# Side-chain swaps in a nanobody against a YokE-like PH domain-containing protein

The starting design was a nanobody (VHH) modelled against strands and loops of a YokE-like PH domain-containing protein from Mycoplasmatota. All structures and outcomes were computed, and none was confirmed by experiment.

Target sequence: MKIVDMIKQVEVKEQKTLSNPFKIGILPNDGGIIVGFPEAILEFDEDCFTIYTFDGLVKLVYEGFKFKFSFDDIKEVELGKYNFKDRYMKVVFDDDKFIAFNYHEKNKKYPNQAINMAKFFDLIERLSNN

Starting nanobody: QVQLQESGGGLVQAGGSLRLSCAASGSIPRIYSMGWYRQAPGKEREFVATIYYNGYTNYADSVKGRFTISRDNAKNTVYLQMNSLKPEDTAVYYCAVIDGNRDYRGGEPDYWGQGTQVTVSS

Numbering ran sequentially along each chain, without an antibody scheme. In CDR1, Tyr32 lay against target Phe65 and Phe67 and hydrogen-bonded to the backbone of target Val35. In CDR2, Tyr52 met target Val35, Tyr53 met target Asp55 and Phe65, and Tyr56 covered target Gly36. In CDR3, Gly100 and Tyr104 paired backbone to backbone with target Lys66 and Lys68, respectively, and Asn101 hydrogen-bonded to target Lys66. Tyr104 also touched target Ile33, Phe69, Asp95 and Lys97.

Each mutant was made from, and compared with, the best design so far, termed the incumbent.

## 1. Gly107→Asp

Where Gly107→Asp was made in CDR3, predicted affinity was essentially preserved. Glycine had only grazed target Asp95, whereas aspartate formed a salt bridge with target Lys97. Elsewhere, binder Tyr53 lost contact with target Asp55. That loss, or the cost of desolvating the charges, may have offset the new pairing. The starting design remained the incumbent.

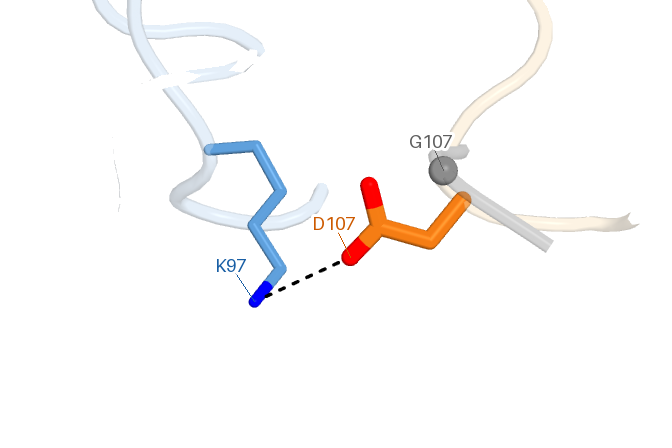
Gly107→Asp beside target Lys97, with the old side chain in gray, the new one in orange and the target in blue. Throughout, dashed lines are the polar contacts of just the one model drawn; the text goes by what most predictions agree on, which may be fewer bonds.

## 2. Tyr53→His/Asn101→Asp

The computed verdict on Tyr53→His/Asn101→Asp was greatly improved binding. In CDR2, histidine kept the tyrosine's contact with target Phe65, though not with Asp55. In CDR3, aspartate turned a hydrogen bond to target Lys66 into a salt bridge. Adding a complementary charge with little change of shape plausibly helped, but neither swap was tested alone. Both were carried forward.

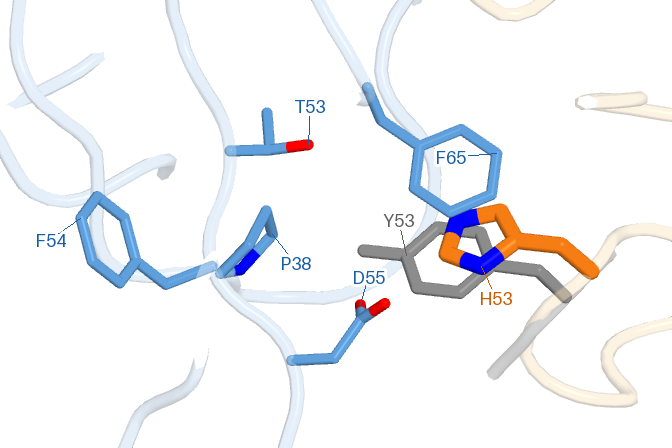
Tyr53→His among target Pro38, Thr53, Phe54, Asp55 and Phe65.

## 3. Arg30→Asn

Once Arg30→Asn was introduced in CDR1, binding was expected to stay about level with the incumbent. Arginine had hydrogen-bonded to the backbone of target Gly64, but sat near the like charge of target Lys66. Asparagine bonded to the backbone of target Glu63 instead and retained contact with Phe65. The exchange appeared roughly even and was not kept.

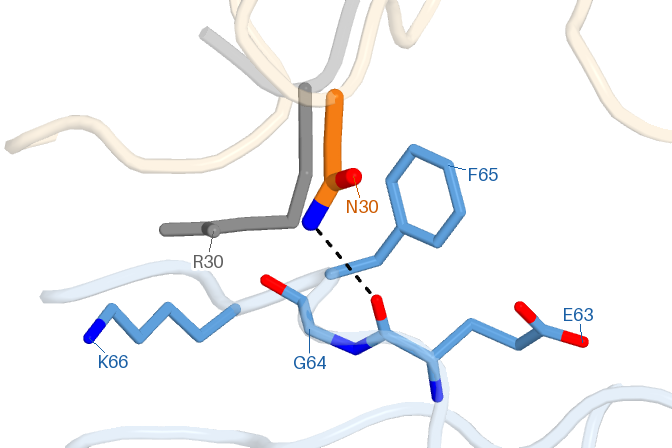
Arg30→Asn alongside target Glu63, Gly64, Phe65 and Lys66.

## 4. Asn54→Lys/Arg102→Tyr/Asp103→Glu

The nanobody bearing Asn54→Lys/Arg102→Tyr/Asp103→Glu was predicted to hold the target far better than the incumbent. In CDR2, Lys54 traded a hydrogen bond to the target Val35 backbone for a salt bridge with target Asp55 and contact with Gly36. In CDR3, Tyr102 kept the arginine's contacts with target Phe67 and Lys68, reached Ile33 and Phe69, and added backbone pairing with Lys66. The longer Glu103 rested on target Lys68, which aspartate had merely brushed.

Binder Tyr32 also gained contacts with target Ile33 and Phe37, while Tyr104 exchanged target Asp95 for Asp73. An aromatic ring seemed well suited to this hydrophobic patch, although this mutant alone could not apportion credit. All three swaps entered the incumbent.

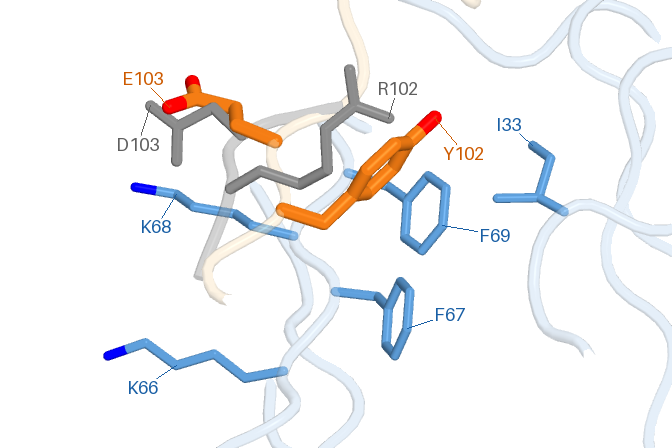
Arg102→Tyr/Asp103→Glu with target Ile33 and Lys66 through Phe69.

## 5. Asn58→Arg

With Asn58→Arg in CDR2, modelled binding came out stronger than for the incumbent. Asparagine had made no lasting contact, whereas arginine lay against target Gly31 and hydrogen-bonded to the backbone of target Gly32. Its length probably brought a hydrogen-bond donor within reach of a loop whose glycines left the backbone accessible. The swap was retained.

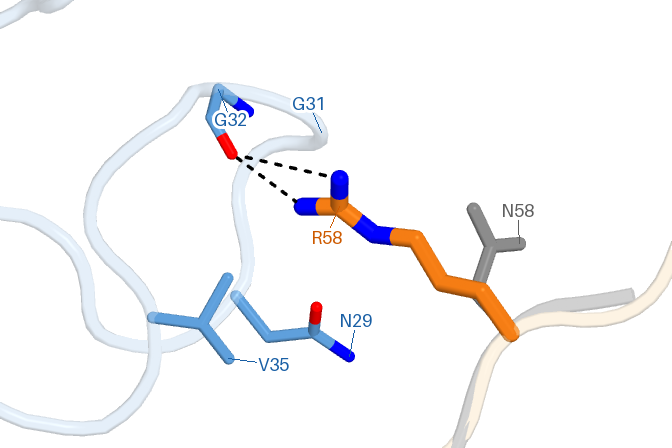
Asn58→Arg near target Asn29, Gly31, Gly32 and Val35.

## 6. Tyr52→Asn

Where Tyr52→Asn was made in CDR2, predicted affinity fell sharply. Tyrosine had rested on target Val35, and a short polar amide would be expected to cover that hydrophobic side chain poorly. The mutant could not be placed reliably on the target, however, so this explanation remained tentative. Tyr52 was kept.

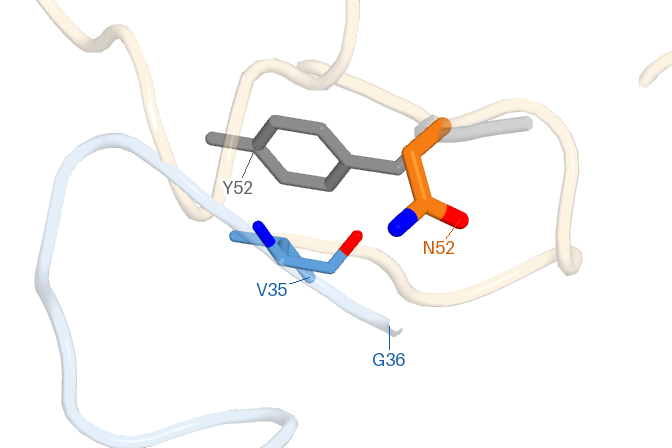
Tyr52→Asn, overlaid on the earlier design's pose, with target Val35 and Gly36.

## 7. Lys54→Asn/Asp101→Ser/Tyr102→Arg

The predicted verdict on Lys54→Asn/Asp101→Ser/Tyr102→Arg was greatly reduced binding. The salt bridges from CDR2 to target Asp55 and from CDR3 to target Lys66 disappeared, as did the ring contacts and backbone pairing of binder Tyr102. The replacements only skimmed the surface, and binder Tyr104 lost target Asp73 and Lys97. No single swap could be blamed, and none was adopted.

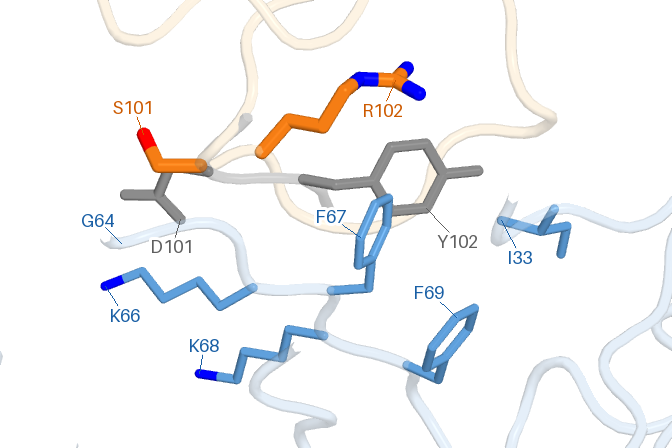
Asp101→Ser/Tyr102→Arg with target Ile33, Gly64 and Lys66 through Phe69.

## 8. Arg58→Pro

Once Arg58→Pro was introduced, binding was expected to decrease steeply relative to the incumbent. Proline kept none of the arginine's hold on target Gly31 and Gly32. Binder Tyr56 also lost target Gly36, and Tyr102 lost target Ile33 and Phe69. Because proline restricts the backbone and lacks an amide hydrogen, it may have distorted CDR2 and shifted the nanobody. The incumbent stood.

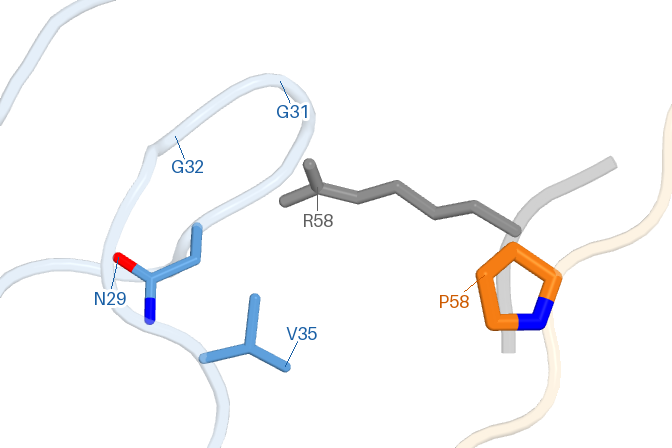
Arg58→Pro near target Asn29, Gly31, Gly32 and Val35.

## 9. Tyr56→Gln/Arg58→Leu/Tyr102→Gly

The nanobody bearing Tyr56→Gln/Arg58→Leu/Tyr102→Gly was predicted to bind far worse than the incumbent. Gln56 kept target Val35 but lost Asn29 and Gly36, and binder Leu58 found no stable partner. Gly102 retained only backbone pairing with target Lys68, while Tyr104 left target Asp73 and Lys97 for Asp95. Thinner packing across both CDR2 and CDR3 was the likely cause, and the mutant was set aside.

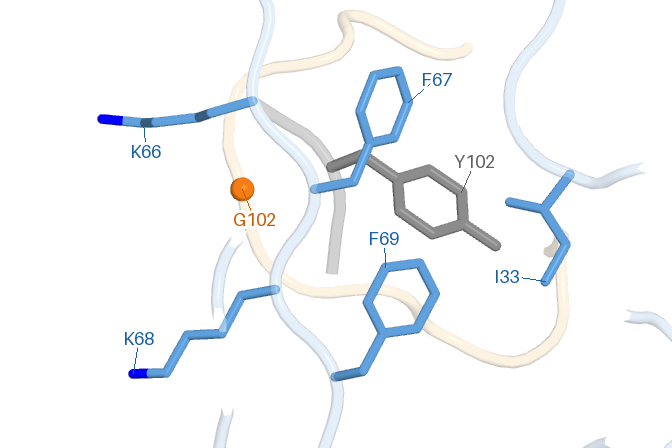
Tyr102→Gly with target Ile33 and Lys66 through Phe69.

## 10. Tyr32→Asp

With Tyr32→Asp in CDR1, computed binding came out weaker than for the incumbent. Tyrosine had nestled against target Phe37, Phe65 and Phe67 while hydrogen-bonding to the backbone of Ile33 and Val35. Aspartate touched only Phe67, being presumably too short for those bonds and too polar for the aromatic cluster. Tyr32 stayed.

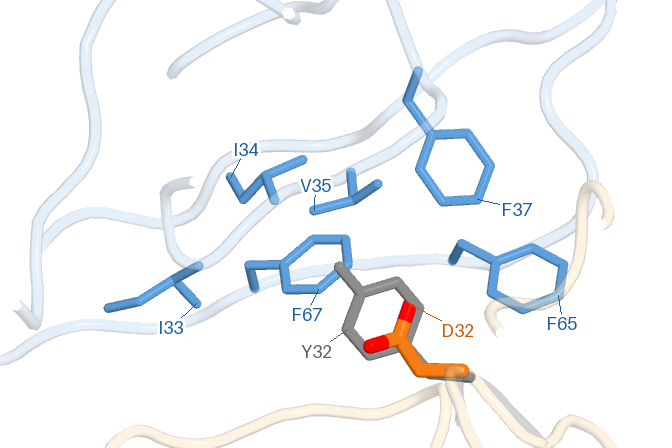
Tyr32→Asp among target Ile33, Ile34, Val35, Phe37, Phe65 and Phe67.

## 11. Arg30→Ile/Glu103→Phe/Tyr104→Phe

Where Arg30→Ile/Glu103→Phe/Tyr104→Phe was made, predicted affinity dropped steeply. In the incumbent, Arg30 had engaged target Gly64 and Phe65, Glu103 had met target Lys68, and Tyr104 had lain among target Ile33, Phe69, Asp73, Phe93 and Lys97. Each swap removed a polar group, but no dependable arrangement of the complex emerged, so contacts could not explain the result. The swaps were discarded.

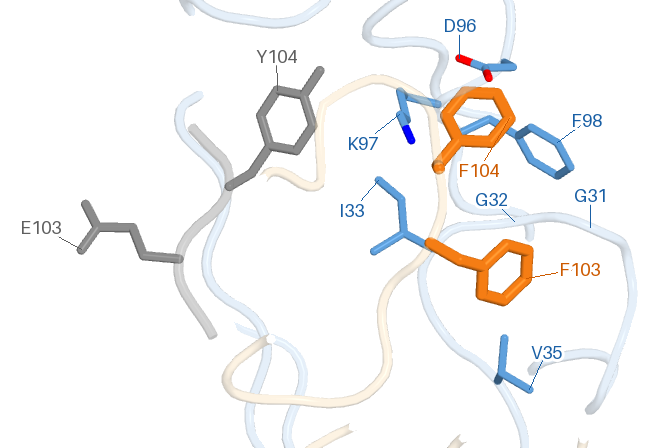
Glu103→Phe/Tyr104→Phe, overlaid on the earlier design's pose, with target Gly31 through Ile33, Val35 and Asp96 through Phe98.

## 12. Tyr32→Phe/Tyr56→Lys/Gly100→Asn

The computed verdict on Tyr32→Phe/Tyr56→Lys/Gly100→Asn was much reduced binding. The swaps removed the Tyr32 hydroxyl, which probably bonded to the target backbone, replaced a ring lying on target Asn29, Val35 and Gly36 with a charge, and added bulk where Gly100 paired with target Lys66. Any of these might have mattered, but the mutant's placement was too uncertain to tell. The incumbent was unchanged.

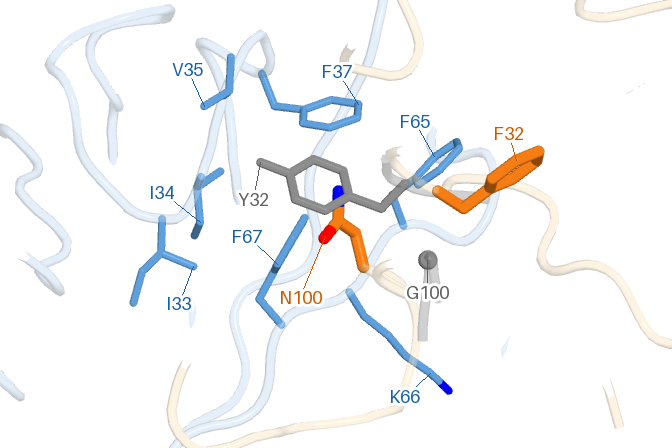
Tyr32→Phe/Gly100→Asn, overlaid on the earlier design's pose, with target Ile33 through Val35, Phe37 and Phe65 through Phe67.

## 13. Arg58→Leu

Once Arg58→Leu was considered alone, binding was expected to decrease relative to the incumbent. Leucine, shorter and without a side-chain donor, lost the contacts with target Gly31 and Gly32. The penalty was milder than with proline, consistent with a local loss that spared the remaining interface. Arg58 was kept.

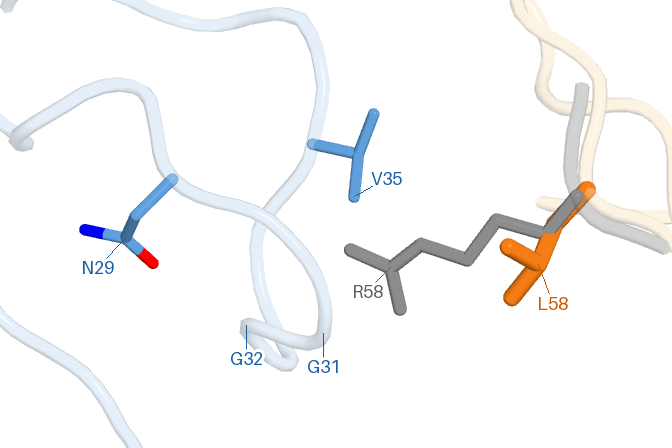
Arg58→Leu near target Asn29, Gly31, Gly32 and Val35.

## 14. Tyr102→Arg

The nanobody bearing Tyr102→Arg was predicted to hold the target far less well than the incumbent. Arginine preserved the backbone pairing with target Lys66 and Lys68 and the contact with Phe67, but lost Ile33 and Phe69. Binder Tyr104 again left target Asp73 and Lys97 for Asp95, to which binder Gly107 also bonded. This reversion isolated the value of Tyr102 and suggested that its ring both filled the hydrophobic patch and positioned Tyr104. It was not adopted.

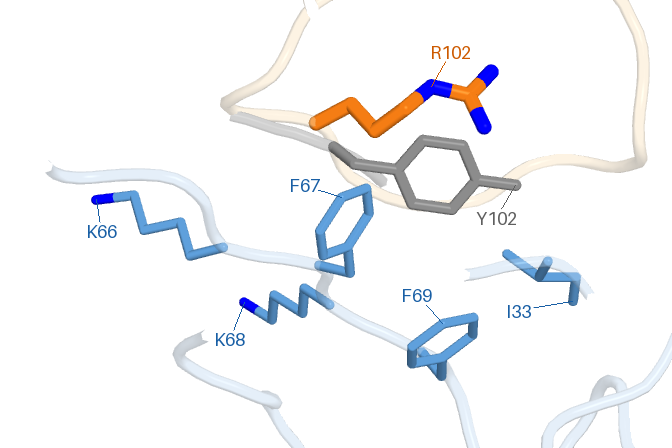
Tyr102→Arg with target Ile33 and Lys66 through Phe69.

## 15. Arg58→Lys/Gly100→Thr/Tyr102→Glu

With Arg58→Lys/Gly100→Thr/Tyr102→Glu, modelled binding came out far weaker than for the incumbent. Lys58 scarcely reached target Gly31, Thr100 touched target Phe67 but lost the backbone pairing with Lys66, and binder Glu102 made no persistent contact. Binder Tyr32 and His53 both lost target Phe37, and Tyr32 also lost its bond to target Ile33. A carboxylate probably suited the hydrophobic patch poorly, although the three effects could not be separated. The incumbent stood.

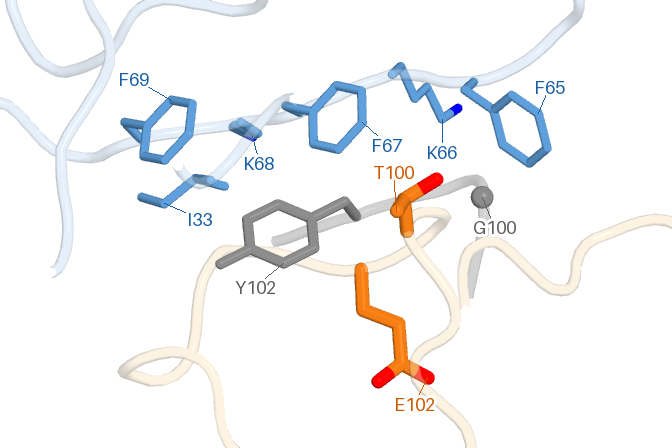
Gly100→Thr/Tyr102→Glu with target Ile33 and Phe65 through Phe69.

## The final design

The best design was mutant 5, which carried Tyr53→His/Asn54→Lys/Asn58→Arg/Asn101→Asp/Arg102→Tyr/Asp103→Glu. It was predicted to bind far better than the starting nanobody, through a confidently modelled interface.

Final nanobody: QVQLQESGGGLVQAGGSLRLSCAASGSIPRIYSMGWYRQAPGKEREFVATIYHKGYTRYADSVKGRFTISRDNAKNTVYLQMNSLKPEDTAVYYCAVIDGDYEYRGGEPDYWGQGTQVTVSS

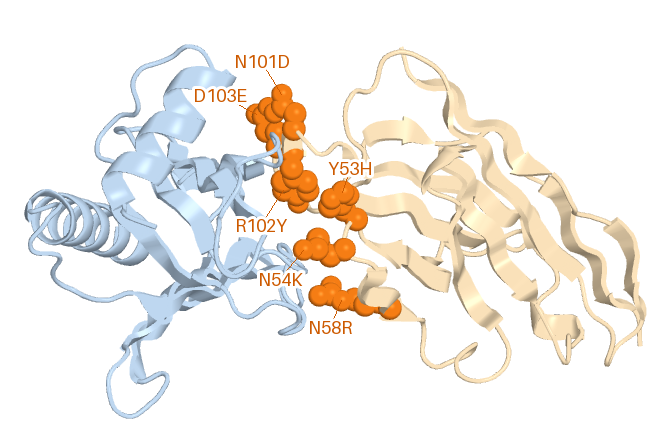
The final complex, with the target in pale blue, the nanobody in pale orange and side chains that differ from the start as orange spheres.

## What the predictions favored

The predictions favored a CDR3 paired backbone to backbone with target Lys66 and Lys68, with aromatic rings covering the adjacent hydrophobic surface. Single swaps supported tyrosine at binder position 102, against target Ile33, Phe67 and Phe69; at 32, between the target's phenylalanines and loop backbone; and, with less structural certainty, at 52, against target Val35. They also supported arginine at 58 as a long donor reaching target Gly32.

Evidence for the other retained residues came mostly from combined swaps. These favored Lys54 opposite target Asp55 and Asp101 opposite target Lys66, together with binder His53, Tyr56, Gly100, Glu103 and Tyr104. Binder position 30 tolerated asparagine, and an extra salt bridge from 107 brought no clear predicted gain. The changes to avoid, on these predictions, were proline or leucine at binder position 58 and the replacement of the interface tyrosines with small or charged side chains.